# Tuning a nanobody against replication factor A protein 3

The target was replication factor A protein 3 from Ustilaginomycotina, or possibly one domain of it.

Target sequence: MEATPMINSSMLPSFRGKTVRVVGKVEKVVDTLLLLQTSDLGVIEVHLSLDTVVSANTYIEVIGKVSDSGDQLREFTTVQFGESLDLNLVEQAVQVSAKYPEIFSAGGEGES

Starting nanobody, numbered sequentially along the chain: EVQLVESGGGLVKPGGSLRLSCAASGFTISSALNFWFRQAPGKEREFVSAITKEGTLFYADSVKGRFTISRDNAKNSLYLQMNSLRAEDTAVYYCVTNLTTPYSITHYWGQGTLVTVSS

In silico complex, binder last:
């Protein structure tokens, strides 16, 4: 898989074991455990790498692997977006990606 | 069927205490990530506290040291002990649960319980 889909909290179970991108607002961090408010206004647990530092009330993109349970994300990389981001626009992008998976996955040349 | 029923809200003076309860049915509360959110009039919903399946506790900075989240698995219930209440704590408080199915996570919200802190 070459594309990394952008998803929200409700979609996590459909991506078990896969690498995804989730954009959200940092609600709180305790040690390496992050609560991230996602674009659909859900909150998920993210297990951060030891060297990842995030601040509450900032917006980030987490690239990571969905747990086998389907409700947690193990972070590989975090991209900082600062203190202001329109999560509604992010959710619109998520919804477009979900409707057109051939475009947002590995090349999209598939003839049905 | 999944239900979340909050109780324990009311009118209290600044400095007072309240204990909110959330009775869950249709699922096992310890198998999910559970939250308290609140919404003051004219404001967006605000994170208050959470407890993970493993028992890790989270608090918003505005309530840390004053509020305590807890869970009673035998009663299948979530609680929020609110001490040293302030006028800015006035809001409708919601019990919220992530329920994971094979295909999605669904966020269930209770109907809310009103807490008013007023002198």
């Amino acid at each position: 898989m070459e594309a990394t889909p952008m998803i929200n909290s409700s979609m996590l179970p459909s991506f078990r074991g896969k690498t995804v991108r989730v954009v959200g607002k940092v609600e709180k961090v305790v040690d390496t455990l992050l609560l991230l408010q996602t674009s659909d206004l859900g909150v998920i647990e993210v297990h951060l790498s030891l060297d990842t530092v995030v601040s509450a009330n900032t917006y980030i993109e987490v690239i990571g692997k969905v747990s086998d349970s389907g409700d947690q994300l193990r972070e590989f990389t975090t991209v900082q977006f600062g203190e202001s981001l329109d999560l509604n626009l992010v959710e619109q992008a998520v919804q477009v990606s979900a409707k057109y998976p051939e475009i947002f996955s590995a090349g999209g040349e598939g003839e049905s | 069927e999944v239900q979340l029923v909050e109780s324990g809200g009311g009118l209290v003076k600044p400095g007072g205490s309240l204990r909110l309860s959330c009775a869950a049915s249709g699922f096992t509360i310890s198998s999910a990530l559970n939250f308290w959110f609140r919404q003051a009039p004219g404001k967006e919903r605000e994170f208050v506290s959470a407890i993970t399946k493993e028992g890790t506790l989270f608090y918003a900075d505005s309530v840390k040291g004053r509020f305590t989240i807890s869970r009673d698995n035998a009663k299948n219930s979530l609680y929020l002990q609110m001490n040293s209440l302030r006028a800015e704590d006035t809001a409708v408080y919601y019990c919220v649960t992530n329920l994971t199915t094979p295909y999605s996570i669904t966020h269930y919200w209770g109907q809310g319980t009103l807490v008013t802190v007023s002198s």

All structures, and whether each substitution helped or hurt binding, were predicted by computation and not checked by experiment.

## CDR2 and the target's strands

The first design, F58→D, was a much poorer predicted binder than the starting nanobody. F58, in the binder's CDR2, had rested against target K28, V30, L33 and L35, a largely hydrophobic patch on the strands. With aspartate there, the complex could not be modelled with confidence. A short, charged side chain is probably ill suited to covering this surface, so the starting nanobody remained the best design so far.

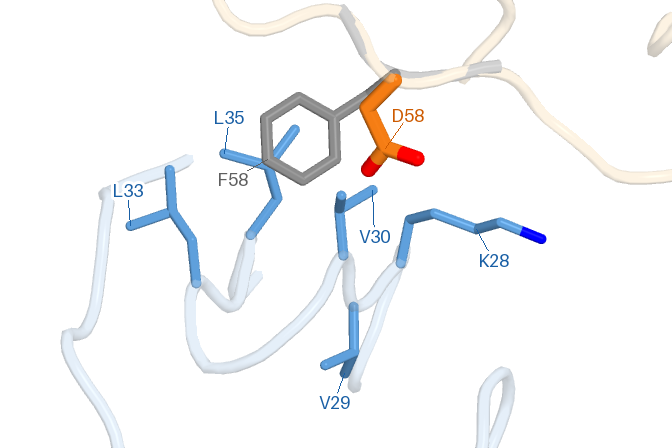
F58→D laid onto the earlier design's pose near target K28, V30, L33 and L35, with the old side chain gray, the new one orange and target residues blue. Only one of the repeated predictions is pictured each time, with dashes for its possible hydrogen bonds; a bond that most other predictions lack is treated as absent in the text.

T52→F, also in CDR2, gave a poorer predicted binder and was dropped. The threonine had touched target E45, and phenylalanine kept that contact while reaching target L35. However, binder T56 lost target L33, and binder F58 lost target K28. The larger ring may have nudged the loop out of place, at a cost that outweighed separating binder E54 from the like charge of target E45.

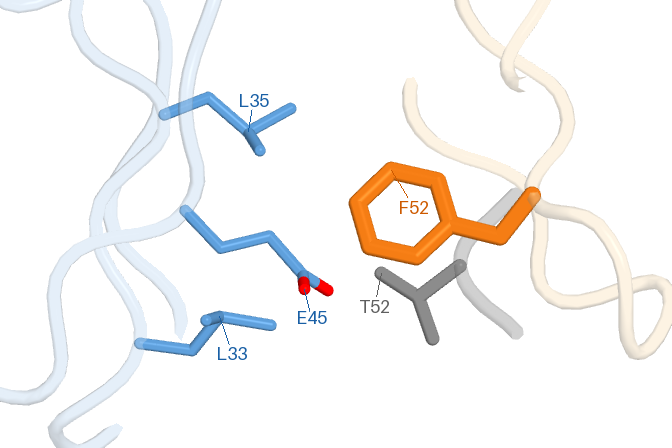
T52→F beside target L33, L35 and E45.

## CDR3 and the target's helix

The pair T101→V/S104→G made a poorer predicted binder and was not kept. Both CDR3 residues had been peripheral, with T101 grazing target P13 and R16, and S104 grazing target S10 and P13. Glycine stayed similarly placed, while valine had no consistent contact. Between them, binder P102 and Y103 lost their backbone hydrogen bonds to target R16 and S14. That suggests a change in loop shape, though either substitution could have caused it.

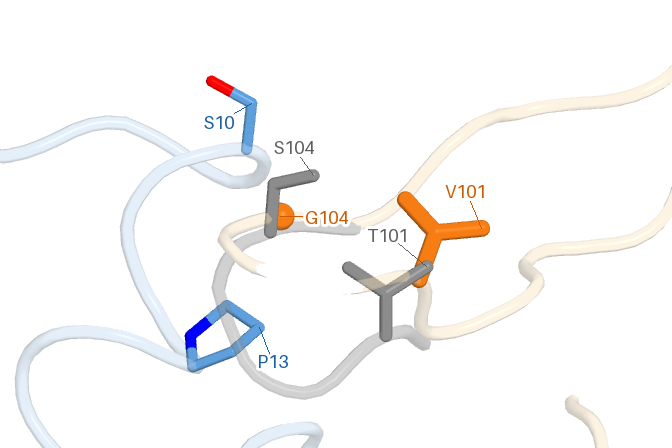
T101→V/S104→G with target S10 and P13.

## The CDR2 salt bridge

With K53→Y, the nanobody became a far poorer predicted binder, and the lysine stayed. Binder K53 had formed a salt bridge with target D71, whereas the tyrosine variant had no reliable placement on the target. Tyrosine can donate a hydrogen bond but carries no positive charge, so the missing charge pair is a plausible explanation.

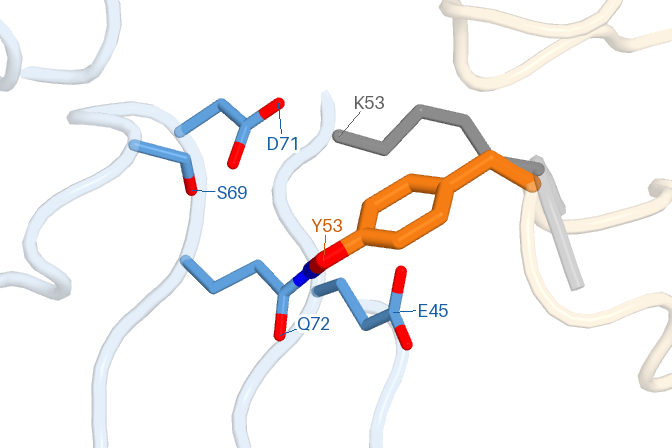
K53→Y near target E45, S69, D71 and Q72.

Next came K53→N/F58→W, a much poorer predicted binder. It removed the charge that had paired with target D71 and enlarged the ring that had covered target K28, V30, L33 and L35. No dependable model of the complex emerged, and the starting sequence remained the best design so far. Because the substitutions came together, this did not show whether tryptophan alone would fit at binder position 58.

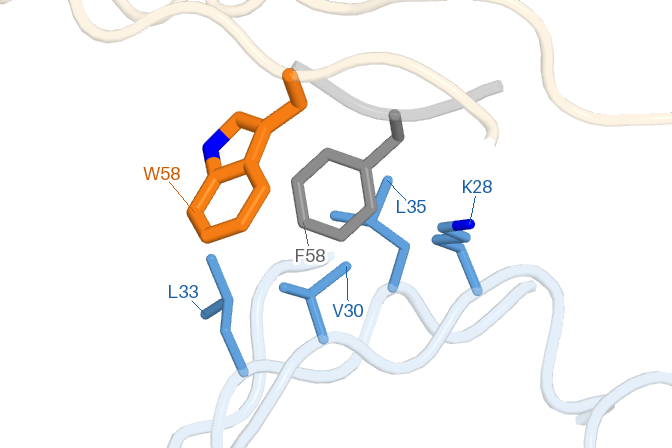
The F58→W substitution beside target K28, V30, L33 and L35.

## The CDR3 rim and CDR1

P102→R/S104→D produced a better predicted binder and became the best design so far. Arginine kept the backbone hydrogen bond to target R16 that proline had made, and aspartate brushed target S10 and P13 just as serine had. Over in CDR1, binder L33 gained a contact with target L35. The pair may have slightly changed how the nanobody sat, but the local contacts did not explain the gain, and neither substitution can take the credit alone.

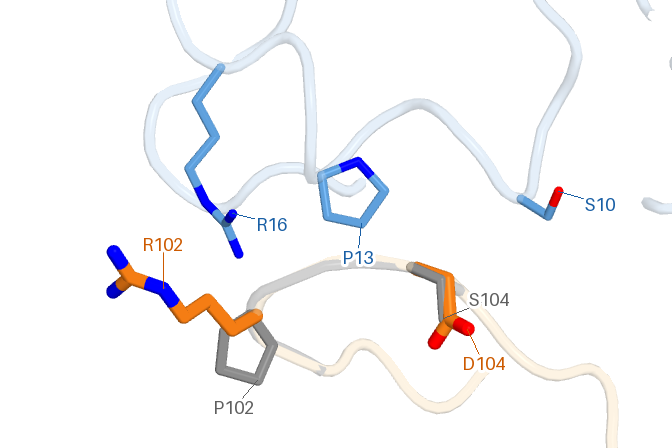
P102→R/S104→D with target S10, P13 and R16.

Adding N34→S in CDR1 gave a better predicted binder again, and it was carried forward with R102 and D104. Neither asparagine nor serine made a lasting contact with the target. An indirect effect on the neighbouring binder residues L33 and F35 is conceivable, but the contacts left the cause open.

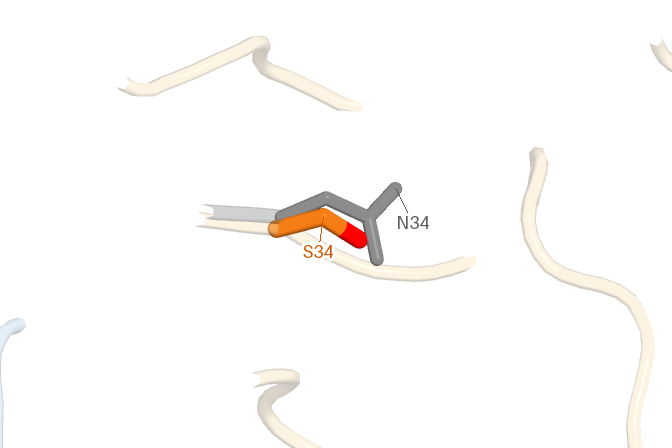
N34→S, with no target residue close enough to be drawn.

One position earlier, L33→M yielded a far poorer predicted binder and was discarded. The binder's leucine had nestled against target L35 and I44. Methionine still reached L35 but traded the hydrophobic I44 for the charged E45, probably a less suitable partner for a nonpolar side chain. CDR3 changed too: binder T101 lost a backbone hydrogen bond to target R16, and binder H107 switched its hydrogen bond from target S9 to the backbone of target V43.

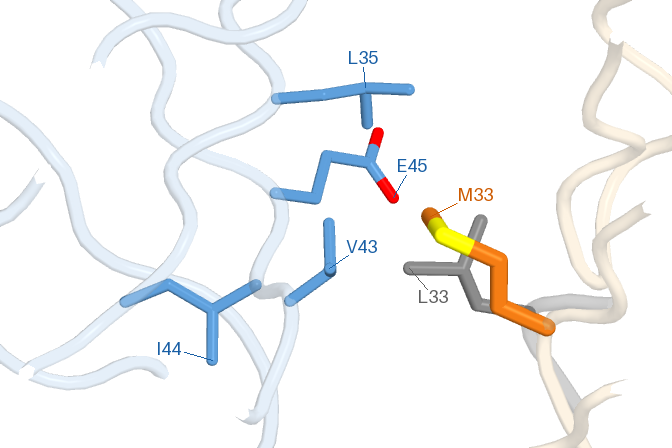
Binder L33→M among target L35, V43, I44 and E45.

## Nonpolar side chains in CDR3 and CDR2

The I105→T design was a much poorer predicted binder, so isoleucine was retained. In CDR3, I105 had made a backbone-to-backbone hydrogen bond with target S10 and leaned on target P13 and D71. Threonine preserved the bond and the P13 contact but lost D71. Binder L33 also shifted from target I44 to E45, and binder H107 from target S9 to the V43 backbone. The same shifts had accompanied L33→M, so the wider rearrangement may have mattered more than the local loss.

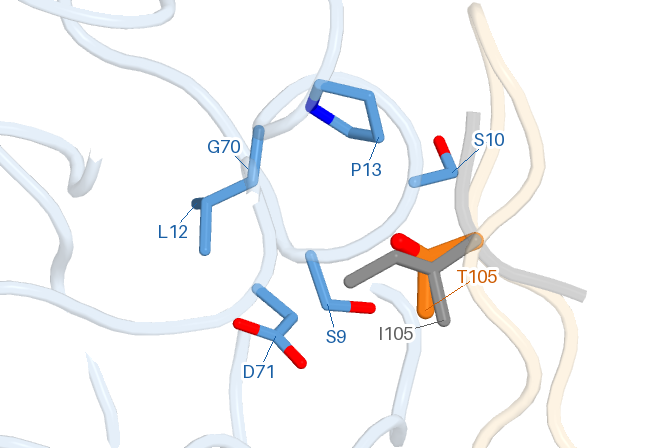
I105→T near target S10, L12, P13 and D71.

A50→V in CDR2 also resulted in a far poorer predicted binder and went no further. The alanine had only skimmed target L35, yet with valine the nanobody had no convincing position on the target. A light contact does not guarantee spare room, and valine's branched side chain may have crowded either the target or the binder's own neighbouring residues.

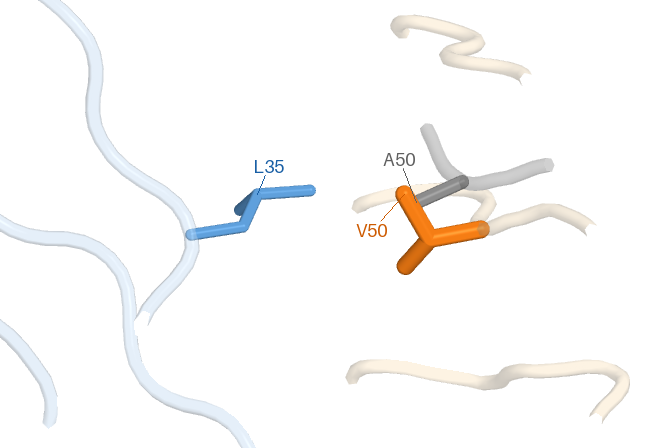
A50→V next to target L35.

## CDR3 and the region around target V43

H107→Q made the nanobody a better predicted binder and joined S34, R102 and D104 in the best design so far. The histidine, near the end of CDR3, had hydrogen-bonded to target S9 and lain against target G42. Glutamine made only glancing contact with target L41, G42 and V43. These sparser contacts did not account for the improvement, although a flexible amide may be easier to accommodate here than a rigid ring.

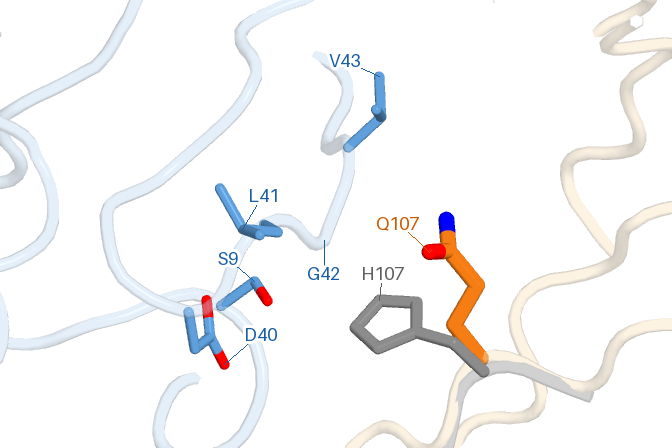
H107→Q with target S9, L41, G42 and V43.

R102→D/Y103→Q left predicted binding about the same and was not adopted. Despite a charge reversal and the loss of an aromatic ring, these CDR3 positions kept their hydrogen bonds to target R16 and S14. Both bonds came from the binder's backbone, which probably explains why such different side chains were tolerated.

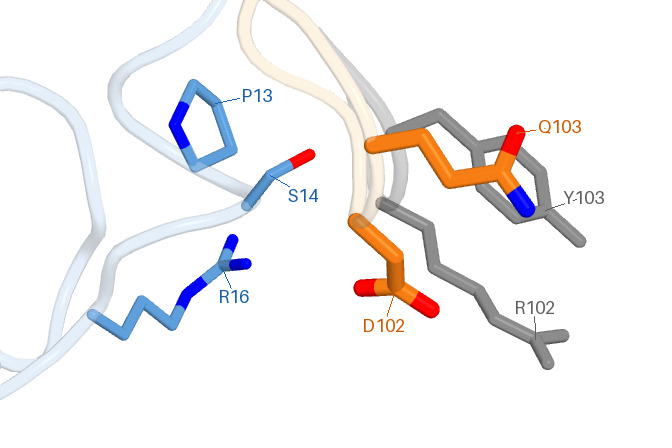
R102→D/Y103→Q beside target P13, S14 and R16.

The combination F35→Y/R102→H was a much poorer predicted binder and was set aside. Tyrosine in CDR1 still sat against target V43, and histidine kept the backbone bond to target R16. Binder L33 moved from target I44 to V43, while binder Q107 gained a hydrogen bond to the backbone of target L41. Position 102 had accepted varied residues, which casts suspicion on the new hydroxyl beside a hydrophobic contact, but no design tested F35→Y alone.

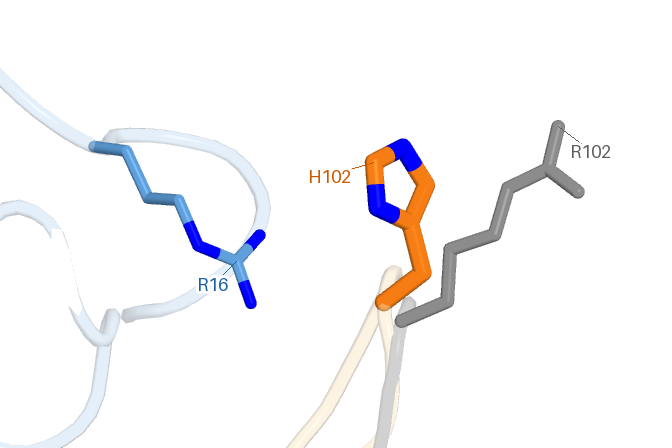
The R102→H substitution with target R16.

## Around target R16 and D71

With T101→E, the design was about as good a predicted binder as the best design so far, which stayed in place. The CDR3 threonine had lightly touched target P13 and R16, and the glutamate variant formed a backbone hydrogen bond to R16. No salt bridge appeared, so the added negative charge seems to have gone unused.

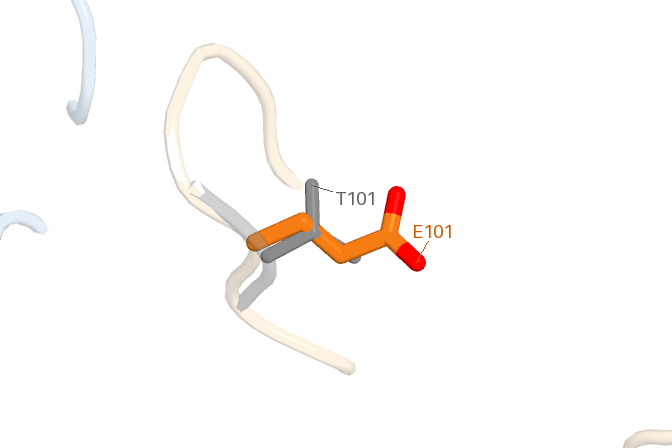
T101→E, with no target residue near enough to appear.

I105→S made little difference to predicted binding and was not carried forward. Isoleucine had contacted target L12, P13 and D71, whereas serine lay against target S10 and P13 and kept the backbone bond to S10. Given how threonine had fared, polarity alone cannot explain this position. Serine's unbranched shape may have fitted more easily, or the background may have mattered, since binder position 107 now held glutamine instead of histidine.

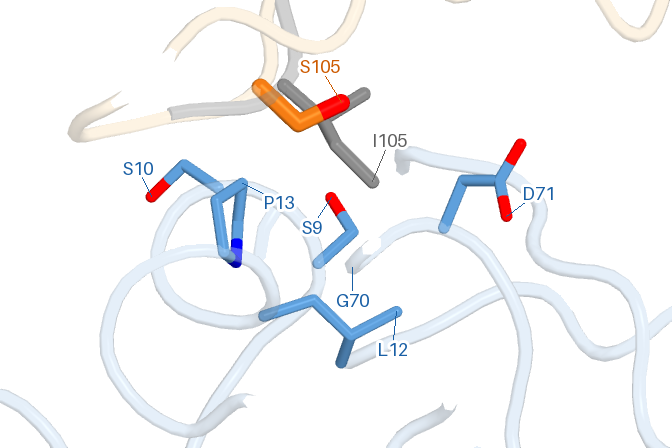
I105→S among target S10, L12, P13 and D71.

Back in CDR2, K53→D gave a far poorer predicted binder and was rejected. The lysine had been paired with target D71, and the variant could not be placed with any certainty. Aspartate would both remove that salt bridge and bring a negative charge toward an acidic part of the target. All the replacements tried here were consistent with a need for positive charge.

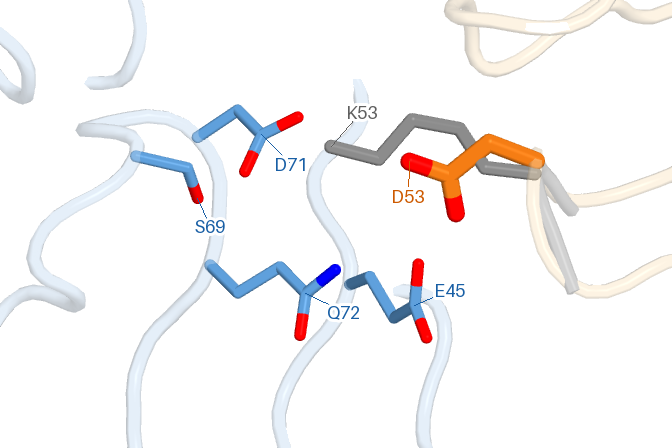
K53→D laid onto the earlier design's pose near target E45, S69, D71 and Q72.

T101→F was neither a better nor a poorer predicted binder, and threonine stayed. As with glutamate, a backbone hydrogen bond to target R16 took the place of faint contacts with target P13 and R16. Binder L33 also lost target I44, evidently at little cost. The ring found no packing partner, suggesting that this side chain contributed little to the interface.

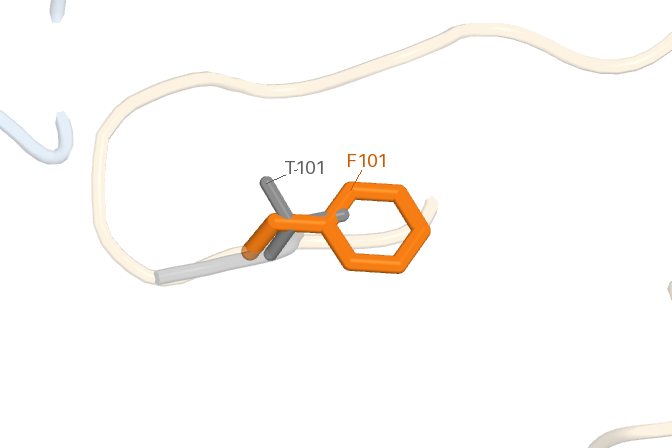
T101→F, with no target residue within drawing range.

## The interface as a whole

The best design overall carried N34→S/P102→R/S104→D/H107→Q. It was a far better predicted binder than the starting nanobody, and its interface was modelled with confidence.

Final sequence: EVQLVESGGGLVKPGGSLRLSCAASGFTISSALSFWFRQAPGKEREFVSAITKEGTLFYADSVKGRFTISRDNAKNSLYLQMNSLRAEDTAVYYCVTNLTTRYDITQYWGQGTLVTVSS

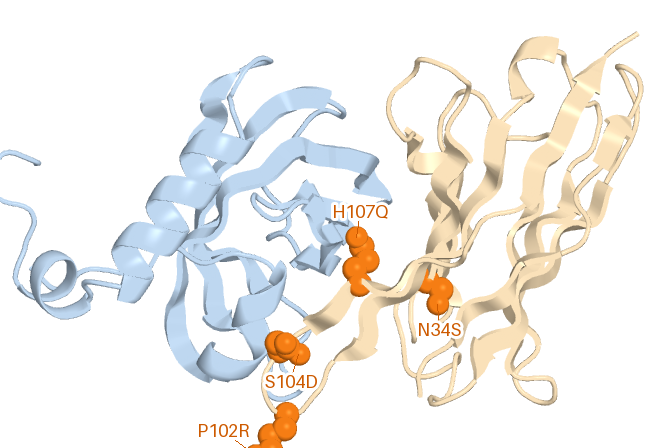
The whole final complex, with the target pale blue, the binder pale orange and the side chains that differ from the start as orange spheres.

The predictions favor a binder that covers the target's strands with well-fitted hydrophobic side chains. That meant F58 over target K28, V30, L33 and L35, binder L33 against target L35 and I44, and F35 on target V43. They also favor a positive residue at binder position 53, here lysine, facing target D71. Other contacts were present but never varied, including binder F47 on target E27 and L35, the salt bridge from binder D61 to target K28, and the hydrogen bond from binder N98 to the target V43 backbone.

Along the helix and the adjoining loop, the predictions favor a CDR3 whose backbone at positions 102, 103 and 105 can bond to target R16, S14 and S10. Side chains there were more interchangeable, though position 105 accepted isoleucine or serine and fared badly with threonine in an earlier background. The predicted gains came from S34, Q107 and the R102/D104 pair, all with little or no side-chain contact with the target.

The predictions argue against removing the charge at binder position 53, putting an acid at 58, adding bulk at 50 or 52, or using methionine at 33. The pairs T101→V/S104→G and F35→Y/R102→H were also disfavored. Overall, they favor preserving the hydrophobic patch and the K53 salt bridge while exploring the residues at the margins.